# Nanobody replacements against an EF hand protein from Thermomonosporaceae

The starting design is a 125-residue nanobody that lies against its target, an EF hand domain-containing protein from Thermomonosporaceae, using both its framework and its CDR loops. Numbering runs sequentially along each chain. All structures and binding effects are computed estimates that await experimental testing.

Target sequence: MTVESLLTAFRTIDVQDNGRLDLVGFTLVLDELGLTWSKAETQERFERADINHDGYITLDELQAMLDAL

Starting design: QVQLVESGGGSVQAGGSLRLSCAASGSVGSIRALGWFRQAPGKEREGVAALRLGDGDPYYADSVKGRFTVSLDNAKNTVYLQMNSLKPEDTALYYCAALVNYRDRGGRPISELYWGQGTQVTVSA

Framework residues F37 and W115 rest on target V24, L28 and V15, while binder E44, R45 and G47 make polar contacts with the target loop spanning Q16 to D22. In CDR1 and CDR2, R32 and R52 meet target D31, and D57, P58 and Y59 gather around target K39. In CDR3, L99 and S111 touch target E32, and L113 lies on target I13. Each mutant is built from and compared with the best design so far, called the incumbent.

## R to Y at position 52

R to Y at position 52 probably impairs binding. This CDR2 arginine lies against target D31 and hydrogen bonds to the backbone of target W37. The mutant cannot be placed with confidence, perhaps because a rigid, neutral ring substitutes poorly for a flexible cation beside an aspartate.

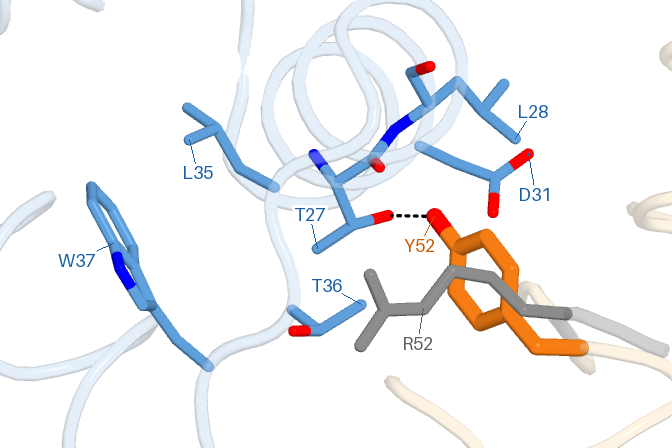
R to Y at position 52 near target D31 and W37, with the old side chain gray, the new one orange and target residues blue. The close-ups each come from a single predicted structure, whose polar contacts are dashed; the discussion ignores those that don't recur across predictions.

## R to K at position 52

With R to K at position 52, predicted affinity stays about the same. Lysine still lies against target D31 but lacks the hydrogen bond to target W37. Taken with the tyrosine result, this suggests that a flexible, positive side chain matters more than that bond. R52 stays.

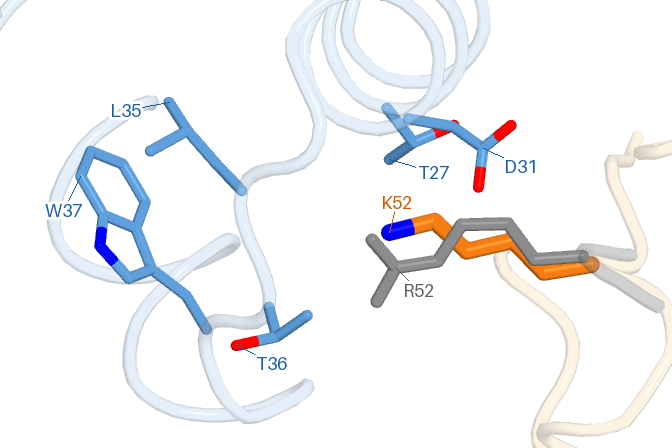
R to K at position 52, shown with target D31, L35 and W37.

## R to K at position 32

R to K at position 32 appears to have no real effect on modelled binding. The CDR1 arginine forms a salt bridge with target D31 and hydrogen bonds to its backbone, whereas lysine only grazes it. Binder R52 takes up a salt bridge to D31, which may compensate. The incumbent is kept.

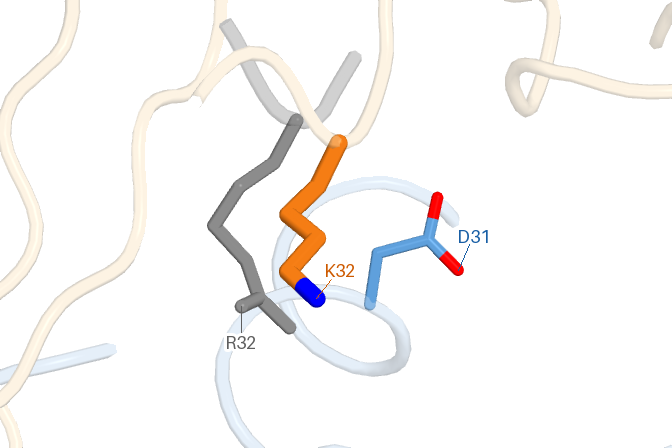
R to K at position 32, shown with target D31.

## R to Y at position 32

R to Y at position 32 is expected to weaken binding. No reliable arrangement emerges for this mutant. Since lysine is tolerated without the arginine's bonds to target D31, the aromatic ring is a likelier cause than their loss.

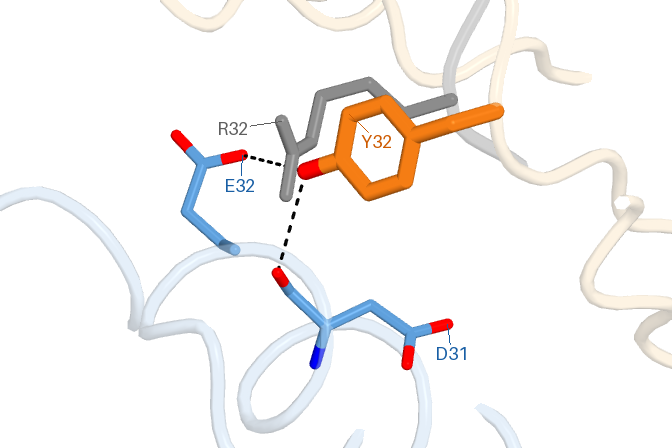
R to Y at position 32, shown with target D31 and E32.

## R to W at position 32

Predicted binding by the mutant with R to W at position 32 trails far behind that of the incumbent. Its placement is again uncertain. The larger ring costs more than tyrosine does, consistent with limited room for rigid bulk beside target D31.

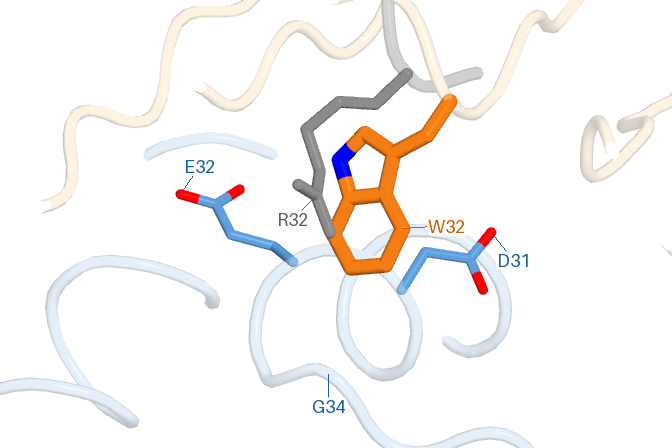
R to W at position 32, shown with target D31, E32 and G34.

## A to V at position 50, R to Y at position 52, L to R at position 113

Together, A to V at position 50, R to Y at position 52 and L to R at position 113 probably impair binding severely. In the incumbent, A50 of CDR2 skims target V24, T27 and L28, and L113 covers target I13. The mutant has no dependable binding geometry. Y52 is unfavorable alone, and a charge beside I13 could add to the cost, but the contributions cannot be separated.

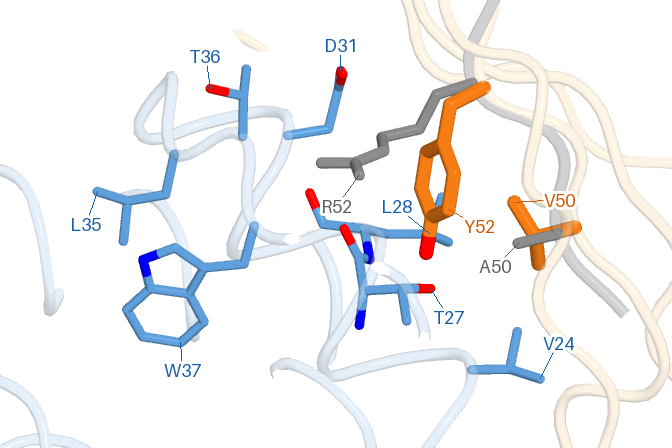
R to Y at position 52 and A to V at position 50, overlaid on the earlier design's pose, with target V24, L28, D31 and W37.

## D to Y at position 57

D to Y at position 57 leaves predicted affinity essentially unchanged. Both side chains rest against target K39, so a negative charge seems unnecessary at this CDR2 position despite the neighboring lysine. D57 is retained.

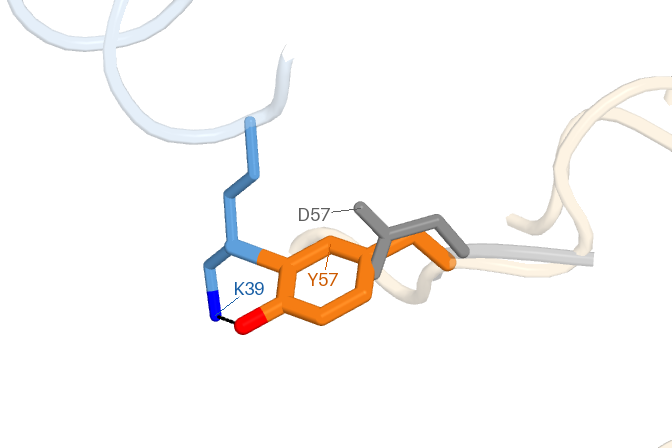
D to Y at position 57, shown with target K39.

## L to K at position 113

L to K at position 113 appears to impair modelled binding greatly. The leucine makes a nonpolar contact with target I13, and with lysine the complex is no longer confidently predicted. A plausible reason is the cost of bringing a charged amine against a hydrophobic surface.

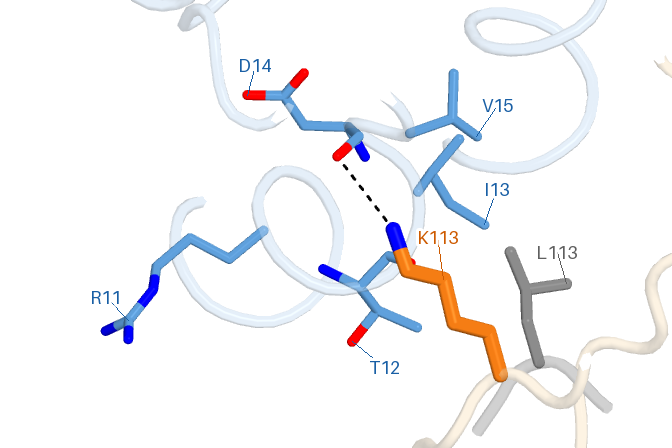
L to K at position 113, shown with target T12, I13 and V15.

## Y to R at position 59, L to E at position 99, L to S at position 113

Combining Y to R at position 59, L to E at position 99 and L to S at position 113 is expected to weaken binding sharply. Binder Y59 normally lies across target T27, K39 and T42, hydrogen bonding to the last. The mutant finds no convincing placement. R59 could repel target K39, E99 could repel target E32, and S113 offers little cover for target I13, but none is tested alone. The starting design remains the incumbent.

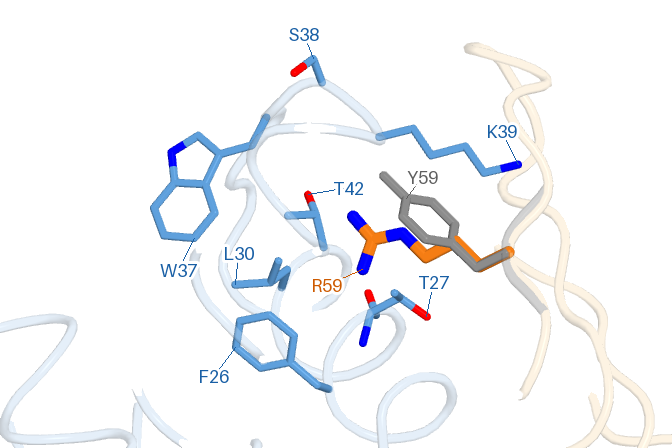
Y to R at position 59, overlaid on the earlier design's pose, with target T27, K39 and T42.

## A to S at position 33

Predicted binding by the mutant with A to S at position 33 far surpasses that of the incumbent. This CDR1 alanine only brushes target L28 and D31, while serine hydrogen bonds to D31. The salt bridge to D31 also passes from binder R32 to R52, which releases the backbone of target W37. The hydroxyl plausibly gives the carboxylate a partner while adding little bulk. This mutant becomes the incumbent.

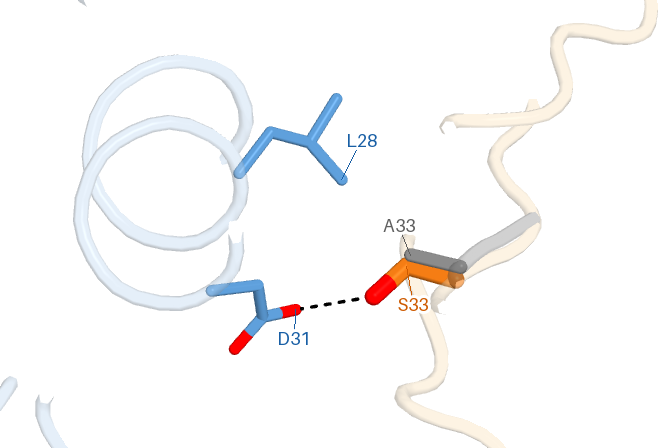
A to S at position 33, shown with target L28 and D31.

## R to N at position 32

R to N at position 32 probably makes no difference to binding. In the incumbent, R32 rests on target D31 and hydrogen bonds to its backbone, whereas asparagine scarcely reaches it. Binder A50 gains contact with target L28, and binder F37 loses target V24. Positive charge seems dispensable here, though the replacement is not adopted.

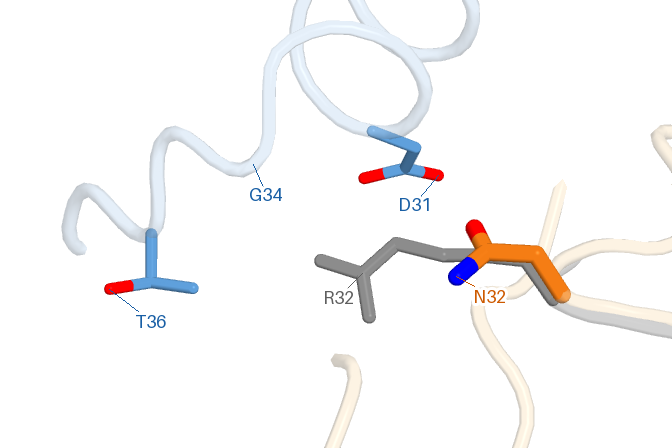
R to N at position 32, shown with target D31, G34 and T36.

## L to P at position 99

L to P at position 99 lowers predicted affinity. Leucine sits against target D31 and E32, and proline instead meets target I13, L28 and E32. Binder S33, F37 and E44 gain contacts, but R52 loses its packing and salt bridge with target D31, and Y59 its hydrogen bond to target T42. Proline's constrained backbone may shift CDR3 and disturb the arrangement around D31.

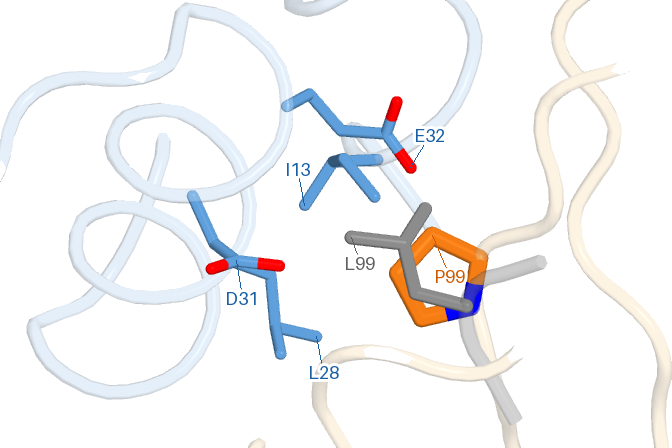
L to P at position 99, shown with target I13, L28, D31 and E32.

## D to E at position 57

D to E at position 57 appears to impair modelled binding. Glutamate keeps both the charge and the contact with target K39. Elsewhere, hydrogen bonds from the binder R45 backbone to target Q16 and from binder Y59 to target T42 disappear. The local contact does not explain the decline, especially as the larger tyrosine is tolerated.

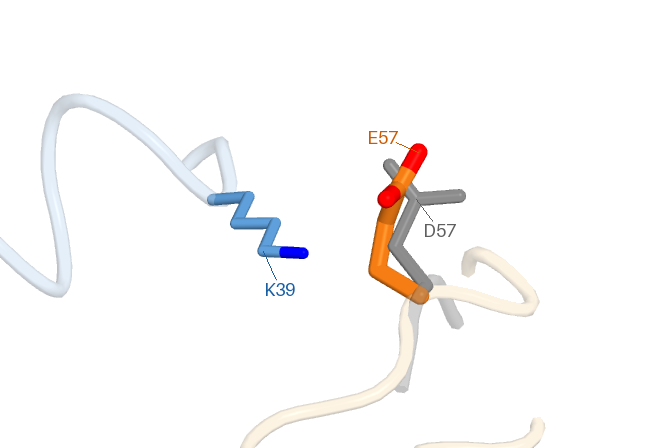
D to E at position 57, shown with target K39.

## R to L at position 32

R to L at position 32 is expected to improve binding. Leucine gives up the hydrogen bond to the target D31 backbone but stays packed against that residue. The shifts at binder A50 and F37 match those seen with asparagine, so they are unlikely to explain the gain. A medium aliphatic side chain may fit more closely than lysine or asparagine, without the bulk of a ring. L32 joins S33 in the incumbent.

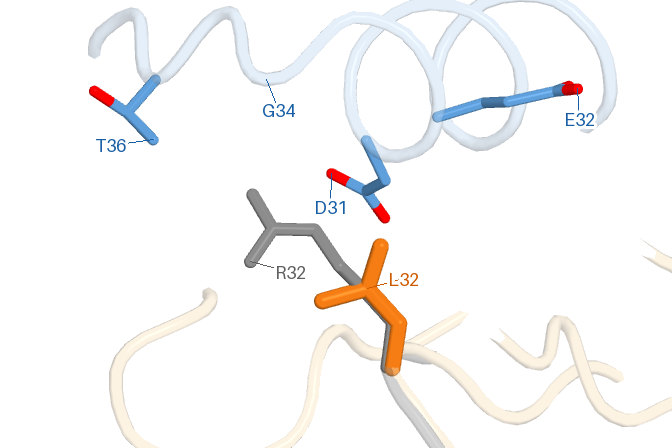
R to L at position 32, shown with target D31, E32 and G34.

## D to M at position 55, P to T at position 58, L to V at position 99

Predicted binding by the mutant with D to M at position 55, P to T at position 58 and L to V at position 99 surpasses that of the incumbent. Neither residue at 55 contacts the target consistently, and T58 preserves the backbone hydrogen bond to target K39. V99 keeps target D31 and E32 and adds L28, while binder F37 spreads onto target I13, V24 and G25.

Binder A50 loses target L28, R52 packs less closely on target D31, and Y59 loses its hydrogen bond to target T42. Broader nonpolar packing may outweigh these losses, but no single replacement can be credited. All three are carried forward.

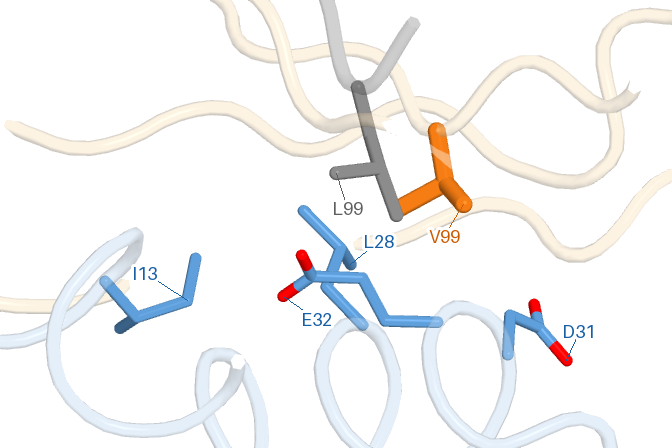
L to V at position 99, shown with target I13, L28, D31 and E32.

## L to I at position 34, D to S at position 57, V to G at position 99

Together, L to I at position 34, D to S at position 57 and V to G at position 99 probably impair binding heavily. In CDR1, I34 loses a faint contact with target L28. S57 hardly reaches target K39, and G99 leaves target L28 and D31, retaining only a trace of contact with E32. Binder R52 regains packing on target D31, and the binder V100 backbone hydrogen bonds to target E32. Lost packing at 99 is a plausible cause, though it is not isolated. The incumbent stands.

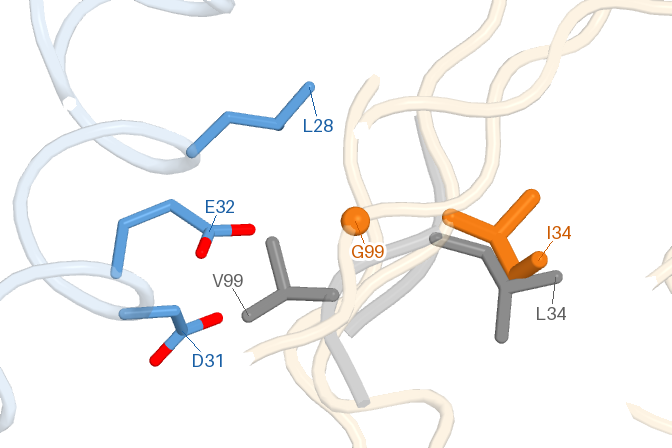
V to G at position 99 and L to I at position 34, shown with target L28, D31 and E32.

## The final design

The best design carries L32, S33, M55, T58 and V99. It is predicted to bind far better than the starting design, with a confidently modelled interface.

Final design: QVQLVESGGGSVQAGGSLRLSCAASGSVGSILSLGWFRQAPGKEREGVAALRLGMGDTYYADSVKGRFTVSLDNAKNTVYLQMNSLKPEDTALYYCAAVVNYRDRGGRPISELYWGQGTQVTVSA

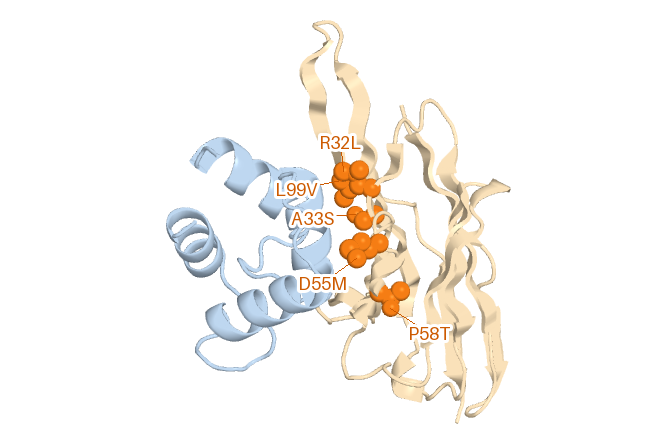
The whole final complex, with the target pale blue, the binder pale orange and side chains that differ from the start as orange spheres.

## What the target wants from a binder

Around target D31, the predictions favor a small hydrogen bond donor at binder position 33, a medium aliphatic side chain at 32 and a flexible cation at 52. In the final model, R52 forms the salt bridge and also hydrogen bonds to target T42 and the backbone of target L35 and W37.

The target surface formed by I13, V15, V24 and L28 is covered by nonpolar binder residues F37, V99, L113 and W115. Binder Y59 lies across target L23, T27, K39 and T42, and binder E44, R45 and G47 hold the loop from target Q16 to D22. Of these, F37, W115 and the loop contacts are never varied and Y59 only in combination, so their value is inferred mainly from the structure.

The predictions disfavor aromatic rings at binder position 32, tyrosine at 52, glutamate at 57, proline at 99 and lysine at 113. Glycine or glutamate at 99 and arginine or serine at 113 also look unpromising, although that evidence comes only from combined replacements.